A nanobody against a Paenibacillus YopX family protein

The starting design was a 119-residue nanobody that sat on its target, a YopX family protein from Paenibacillus, using all three CDRs and part of its framework. Nothing was tested in the laboratory: all structures and effects on binding are computed predictions.

Target sequence: MREIKFRGKDINGTWHYGLLAESQGFAGQPQAGTYISNGGGYPWAYQVRPETVGQYTGLPDENGTEIYEKDRFQHENDVGTVVFRGGMFCVEWDTPYTWGKDVLLWKLHDGGRVVSKQHELGGTGA

Starting nanobody: QVQLVESGGGLVQPGGSLRLSCAASGSGLRIYPAGWYRQAPGEQRESVASMNSNGFTLYADSVKGRFTISRDNAKNTVALQMNSLKPEDTAVYYCHAGITRDDEARDYWGQGTQVTVSS

A model of the two together, with the target as the first chain:
């Protein structure tokens, strides 16, 4: 059973991990936008930039690092981005050499690793 | 090591007031956002008050108008002002907050502070 969780980056550059929620900005709700929940069950805990939101794929890489949608992923000399296409998580390679992408699960049997998060400009969290 | 530390609990008579405070131990950290929860013996932990990263607040119906959550950005603390206390407010109160280190936030629970409202 696949664990359902997301991550997103706020305006200050901080990544948050949790469940995904939207607010419409109605009375009694926070400002309209995209949010990540906290561990106390508050759905609108962290407002995040919607373009940074990625879903956990349910798969770790060769080093045990959890792979999220929009992660930068490396296998040998090829680097690409984890995407959701055709009902599957795939790696969409920067330099195409066949169809420009591979099914993530299939590529992981050959090895591979996350090298950074999308939109990350430097250092990693803890 | 990062910890959340609650203070301000105690014994108070009905109708009285208490102010709970929650601070992150360590330097270079932000409390981001926070909530107060409570648990009476034999009951489930329940949300009392929450403040999100934008300052939007939400209260349990049982405490609306009596409790106020606030944040002090200069001190990196979160507080719960509890007025018009009732015996039903007797519980252990827990702070829950996200604490940012580097570029990622992690959620933490405090160890709790006892509030007893008794005549």
């Amino acid at each position: 059973m696949r664990e359902i969780k997301f991550r997103g980056k706020d305006i200050n550059g901080t990544w948050h991990y949790g469940l995904l929620a939207e607010s419409q900005g109605f009375a009694g709700q926070p400002q309209a936008g995209t949010y990540i929940s906290n561990g106390g069950g508050y759905p609108w805990a962290y407002q995040v930039r919607p373009e940074t939101v990625g879903q956990y794929t349910g798969l770790p890489d060769e080093n045990g690092t959890e792979i999220y949608e929009k992660d930068r992923f490396q296998h040998e000399n090829d680097v690409g981005t984890v995407v959701f296409r055709g009902g599957m998580f795939c790696v969409e390679w920067d330099t195409p050499y066949t169809w420009g992408k591979d099914v993530l699960l299939w590529k992981l049997h050959d090895g591979g690793r996350v090298v950074s998060k999308q939109h990350e400009l430097g250092g990693t969290g803890a | 090591q990062v910890q959340l530390v609650e203070s301000g609990g105690g014994l108070v008579q009905p109708g009285g007031s208490l102010r709970l405070s929650c601070a992150a131990s360590g330097s270079g950290l932000r409390i981001y956002p926070a909530g107060w929860y409570r648990q009476a013996p034999g009951e489930q932990r329940e949300s009392v008050a929450s403040m999100n990263s934008n300052g939007f607040t939400l209260y349990a119906d049982s405490v609306k108008g009596r409790f106020t959550i606030s944040r002090d950005n200069a001190k990196n603390t979160v507080a719960l002002q509890m007025n018009s206390l009732k015996p039903e407010d007797t519980a252990v109160y827990y702070c829950h907050a996200g604490i940012t280190r580097d570029d990622e936030a992690r959620d933490y629970w405090g160890q709790g502070t006892q509030v007893t409202v008794s005549s």

Residues are numbered sequentially along each chain, not by an antibody scheme. In CDR3, Asp103 and Ala105 paired backbone to backbone with target Trp15, and Glu104 formed a salt bridge with target Lys117. CDR1 and CDR2 gathered around the target's Ala45–Gln47 strand and adjoining loops, while framework Tyr37 and Trp109 rested on target Gly40.

Trial 1 introduced P33A/L58W/A105T, and the modelled interface improved. In CDR3, Thr105 kept the backbone bond to target Trp15, and it also packed against and hydrogen-bonded to target His16, a bond that alanine's methyl group cannot make. Trp58 in CDR2 offered target Tyr42 a broader surface than leucine had. Ala33 in CDR1 still touched target Tyr46 but not Ala45, and binder Tyr32 lost its hydrogen bond to target Asp10. The three substitutions, whose contributions cannot be separated, were carried forward as the baseline.

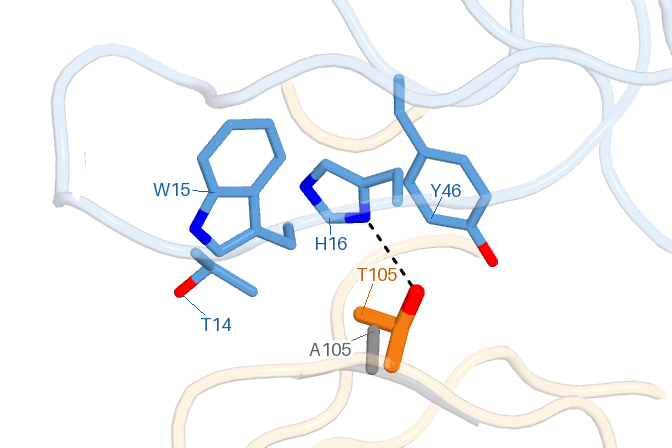
A105T beside target Thr14, Trp15, His16 and Tyr46, with the old side chain gray, the new one orange and target residues blue. These views use one predicted model apiece and draw its polar contacts as dashes; a bond that most other predictions lack is treated as absent in the text.

With G98T/D103W in trial 2, predicted affinity decreased sharply, and no reliable binding pose emerged. In CDR3, Gly98 had only grazed target Tyr46, while Asp103 had paired with target Trp15 despite lying near the like-charged target Glu120. Tryptophan would remove that repulsion, but the added bulk at either position may have disturbed the loop.

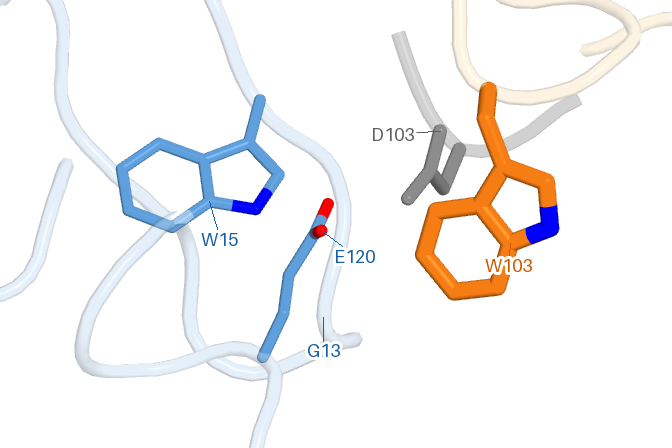
D103W overlaid on the baseline pose, near target Gly13, Trp15 and Glu120.

Trial 3, W58I/H96Q/T105N, made the modelled interface deteriorate severely, leaving the nanobody's placement uncertain. It removed the aromatic rings that had lain against target Tyr42 (Trp58) and Asn38–Gly40 (His96), along with the threonine contacting target His16. Flat rings suit the exposed backbone of a glycine-rich loop, which flexible glutamine may cover less well.

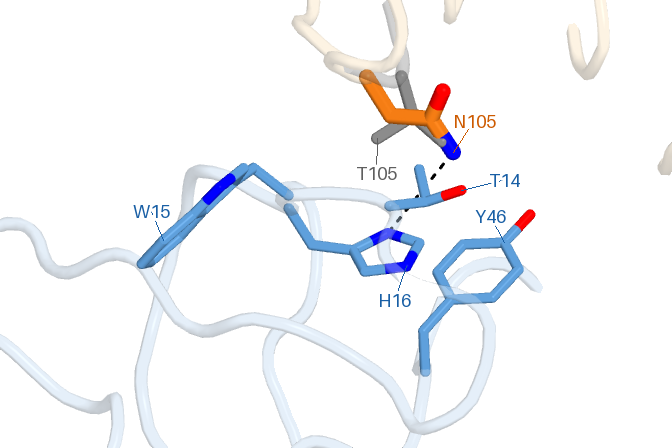
T105N with target Thr14, Trp15, His16 and Tyr46.

Predicted affinity also fell steeply for N54D/W58R/T105A in trial 4, which gave no dependable pose. Asn54 had hydrogen-bonded to target Gln47, and aspartate cannot donate such a bond through its side chain. Arginine put a charge where tryptophan had packed on target Tyr42. The starting design had accommodated Ala105, so the two new CDR2 charges are the likelier causes.

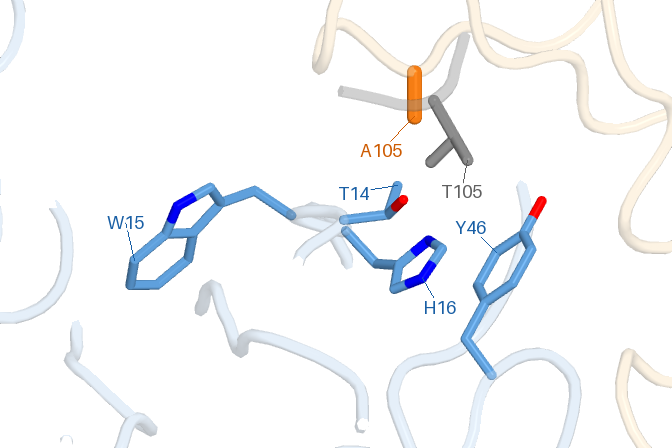
T105A overlaid on the baseline pose, beside target Trp15 and His16.

In trial 5, G98N/E104N caused a large deterioration of the modelled interface, which no longer took a definite form. Glu104 had packed against and hydrogen-bonded to target Tyr17 while pairing with Lys117. Shorter, neutral asparagine cannot form that salt bridge, though a side chain at position 98 may also have mattered.

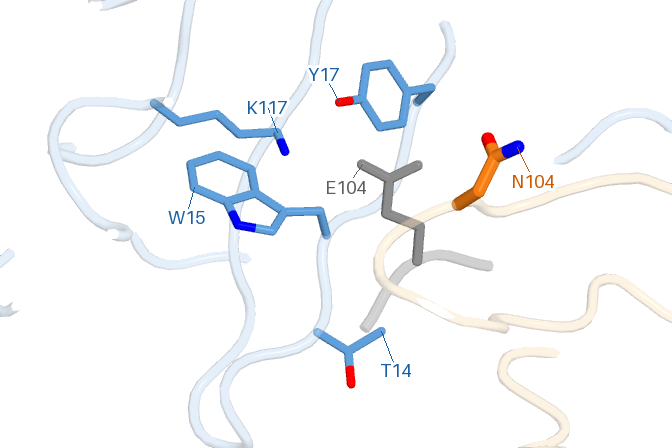
E104N overlaid on the baseline pose, near target Tyr17 and Lys117.

Trial 6 brought S53T/D107R and a much lower predicted affinity, without a trustworthy pose. Ser53 in CDR2 had hydrogen-bonded closely to the backbone of target Ala45, perhaps leaving little room for an extra methyl group. Asp107 in CDR3 had bonded to target Tyr46 and the Gly39 backbone, a role poorly suited to long, positive arginine.

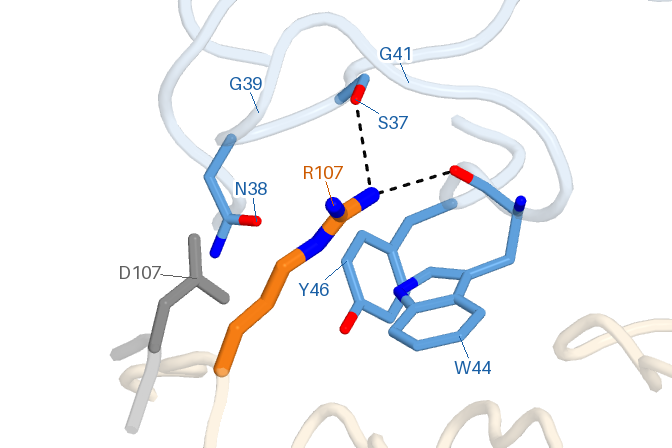
D107R among target Asn38, Gly39, Trp44 and Tyr46.

For F56H/G98N/D103N in trial 7, the modelled interface deteriorated so far that no position could be assigned with confidence. Phe56 in CDR2 had covered target Gly28, Gln29 and Pro30, and histidine is smaller and more polar. Any benefit from removing the charge near target Glu120 was apparently outweighed, possibly by the loss of Gly98.

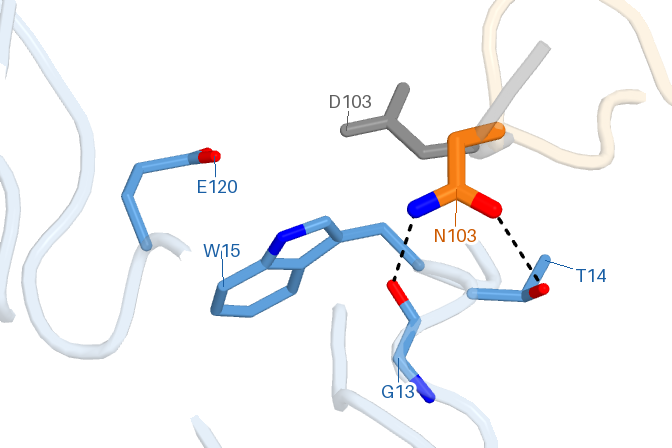
D103N near target Gly13, Thr14, Trp15 and Glu120.

N52V/D107T, in trial 8, greatly decreased predicted affinity and left the pose unresolved. Asn52 in CDR2 had hydrogen-bonded to the backbone of target Trp44, which valine's side chain cannot do. Threonine is neutral and may be too short to span target Gly39 and Tyr46 as Asp107 had.

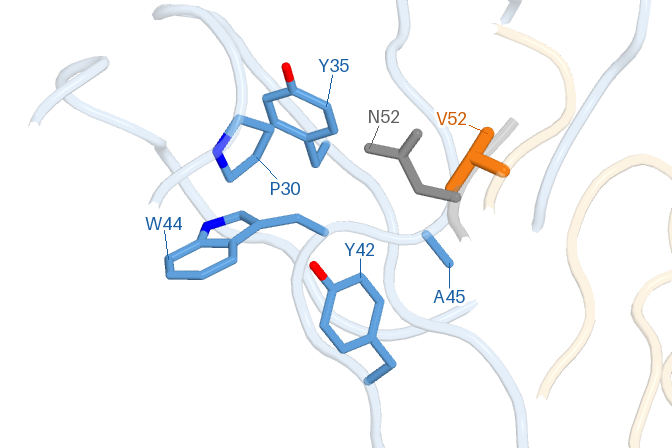
N52V overlaid on the baseline pose, near target Tyr42, Trp44 and Ala45.

Trial 9 combined A33K/T100D/D107N, and the modelled interface deteriorated heavily, with no convincing complex. Lysine placed a long, charged chain where Ala33 had fitted against target Tyr46. Aspartate added a charge at CDR3 position 100, which had only brushed target Thr14, and Asn107 kept aspartate's shape but lost its charge.

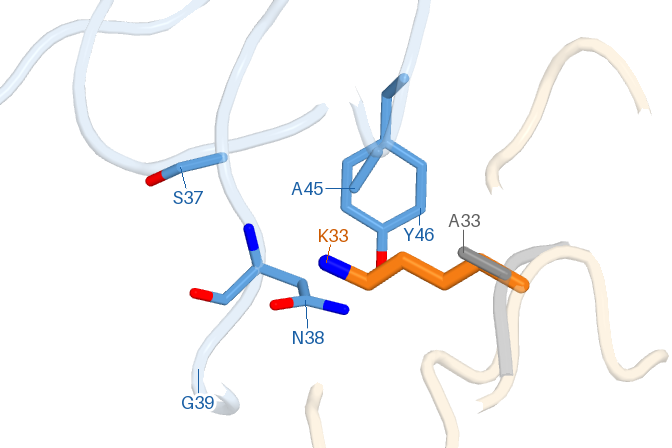
A33K overlaid on the baseline pose, near target Asn38, Ala45 and Tyr46.

After F56Y/D103W in trial 10, predicted affinity was again far below the baseline and the pose was in doubt. Tyrosine added only a hydroxyl to the ring lying on target Gly28–Pro30. Since Trp103 also featured in trial 2, its bulk beside the pairing with target Trp15 is a plausible cause, though it was never tried alone.

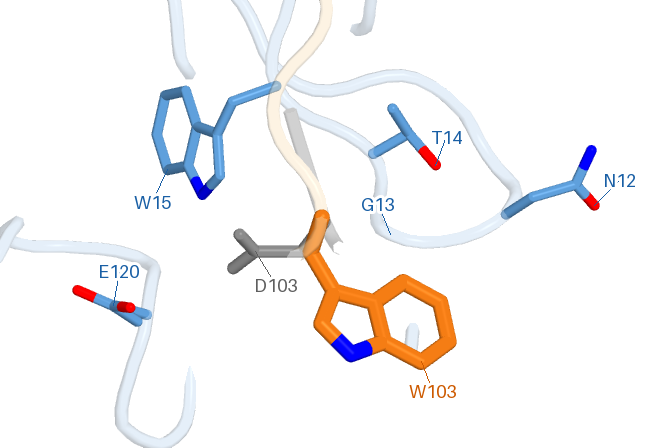
D103W beside target Gly13, Trp15 and Glu120.

T100E/T105A in trial 11 made the modelled interface deteriorate drastically, and no clear arrangement remained. Alanine gave up threonine's hydrogen bond to target His16, while glutamate added another negative charge to an already acidic CDR3. The faint contact between Thr100 and target Thr14 does little to explain so large an effect.

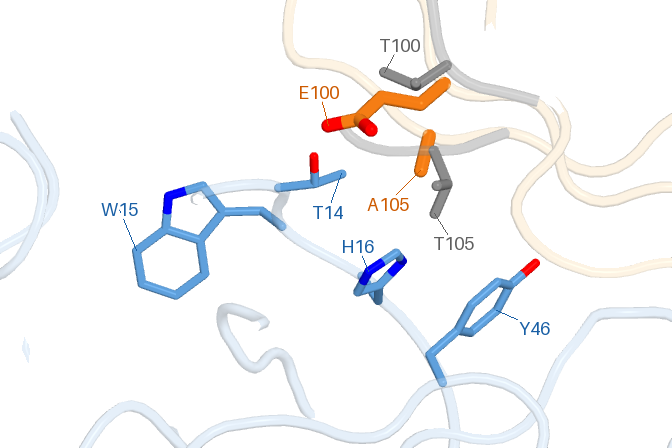
T105A and T100E overlaid on the baseline pose, near target Thr14, Trp15 and His16.

Trial 12 tested N54F/D103E, and predicted affinity decreased. Phe54 traded the hydrogen bond to target Gln47 for packing on target Tyr35, and binder Ser53 and Asp107 both lost contacts with target Tyr46. Glu103 behaved like aspartate, pairing with target Trp15 and staying near Glu120, which suggests that the cost arose in CDR2.

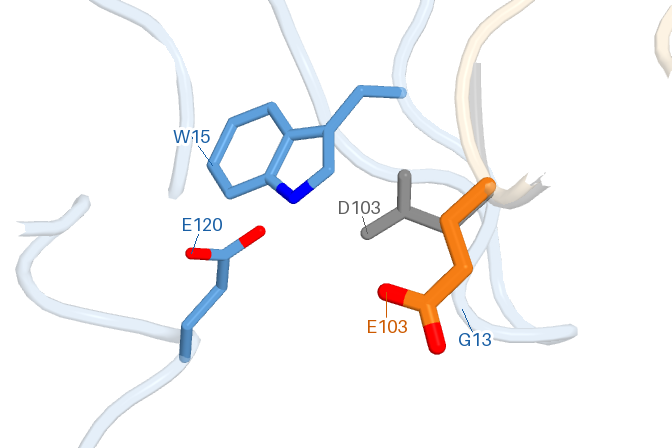
D103E with target Gly13, Trp15 and Glu120.

With Y32G/D103E in trial 13, the modelled interface improved. Tyr32 in CDR1 had been hydrogen-bonded to target Thr14 and packed on Thr14, His16 and Tyr46, whereas glycine hardly reached Tyr46. Removing the ring seems to have let its neighbours settle: binder Arg30 gained a hydrogen bond to target Thr14, Thr100 packed on the same residue, and the Ala33 backbone bonded to target Tyr46, although Asp107 lost its bond there. Glu103 kept the pairing with target Trp15 and no longer lay close to Glu120. This pair of substitutions joined the baseline.

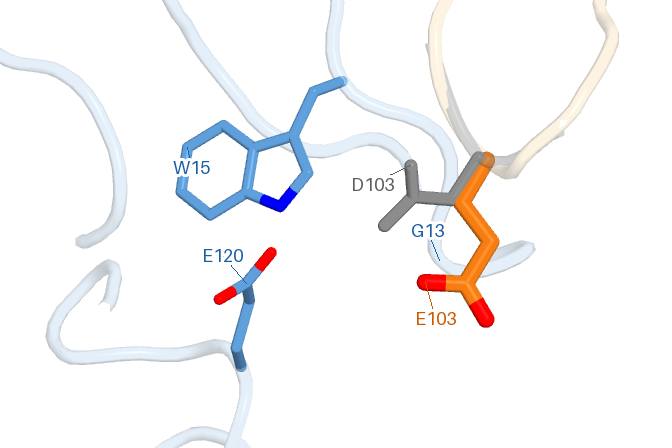
D103E near target Gly13, Trp15 and Glu120.

Trial 14, A33W/G98Y/E104H, produced a major decrease in predicted affinity and no credible pose. Two large rings replaced small residues next to target Tyr46, probably crowding it, and histidine removed the acidic partner of target Lys117.

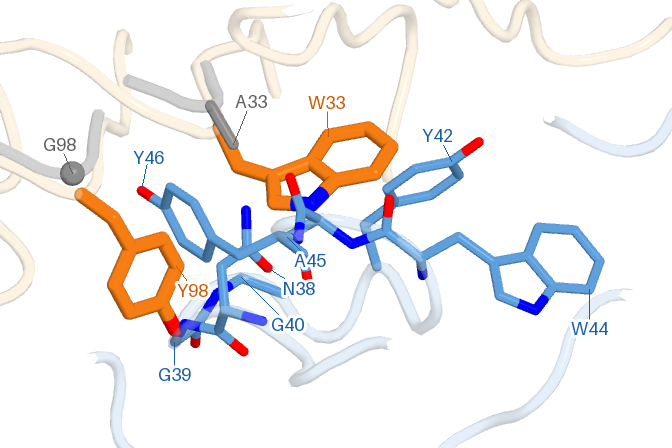
A33W and G98Y overlaid on the baseline pose, near target Gly39, Ala45 and Tyr46.

Under G32A/N52D in trial 15, the modelled interface deteriorated greatly. Asp52 still touched target Ala45 but lost the packing on Tyr42 and the bond to the Trp44 backbone, consistent with a need for asparagine's hydrogen-bond donor. Ala32 made as little contact as glycine, yet binder Ala33 lost its backbone bond to target Tyr46 and Phe56 slipped off target Gly28. Renewed contacts from Asp107 to target Asn38 and Tyr46 did not compensate.

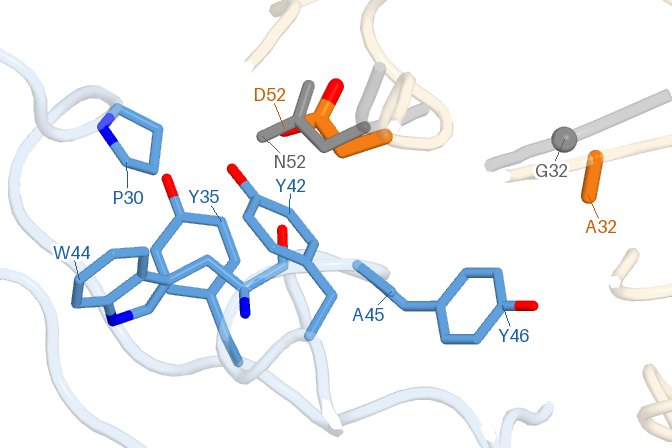
N52D and G32A with target Tyr42, Trp44, Ala45 and Tyr46.

In trial 16, A33V/S50A/S53V decreased predicted affinity. Val33 and Ala50 preserved their predecessors' contacts, but Val53 made no stable contact where serine had bonded to target Ala45 and packed on Tyr46. Binder Asn52 and Asn54 also lost their hydrogen bonds to target Trp44 and Gln47, suggesting that Ser53 holds this stretch of CDR2 in place.

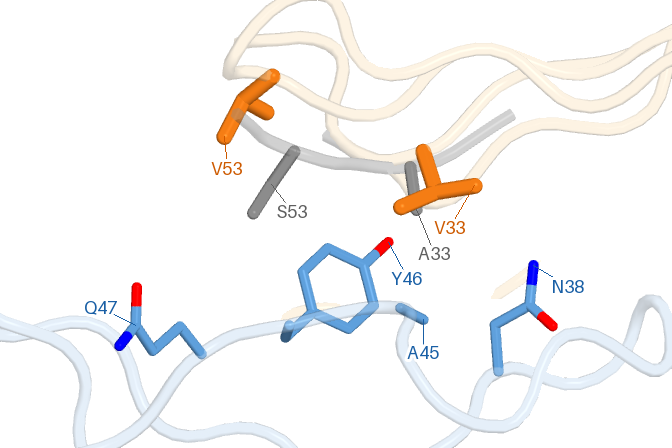
A33V and S53V near target Asn38, Ala45, Tyr46 and Gln47.

The best design overall came from trial 13 and carried Y32G/P33A/L58W/D103E/A105T. Its predicted affinity was far higher than the starting design's, although the interface was modelled with only moderate confidence.

Final nanobody: QVQLVESGGGLVQPGGSLRLSCAASGSGLRIGAAGWYRQAPGEQRESVASMNSNGFTWYADSVKGRFTISRDNAKNTVALQMNSLKPEDTAVYYCHAGITRDEETRDYWGQGTQVTVSS

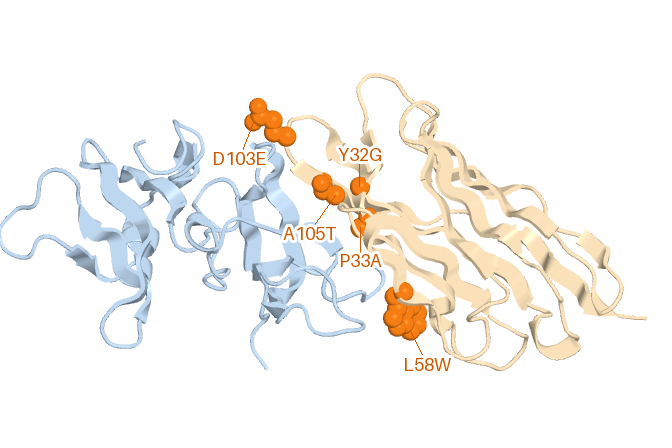
The final complex, with the target pale blue, the nanobody pale orange and side chains that differ from the start as orange spheres.

Every trial changed several positions, so preferences for individual residues are inferences. In CDR3, the predictions favor backbone pairing with target Trp15 from an acidic residue at 103 and a threonine at 105 that also engages target His16, with Glu104 reaching target Tyr17 and Lys117. Binder His96, Asp107, Tyr37 and Trp109 cover the target's Asn38–Gly40 loop. In CDR2, they favor small polar residues (Asn52, Ser53, Asn54) bonding along target Trp44–Gln47, flanked by Phe56 on target Gly28–Pro30 and Trp58 on target Tyr42. Near target Tyr46, they favor small residues at binder positions 32, 33 and 98. They argue against bulk at 33, 98 or 103, new acidic residues at 52, 54 or 100, β-branching at 53, and loss of the carboxylates at 104 and 107.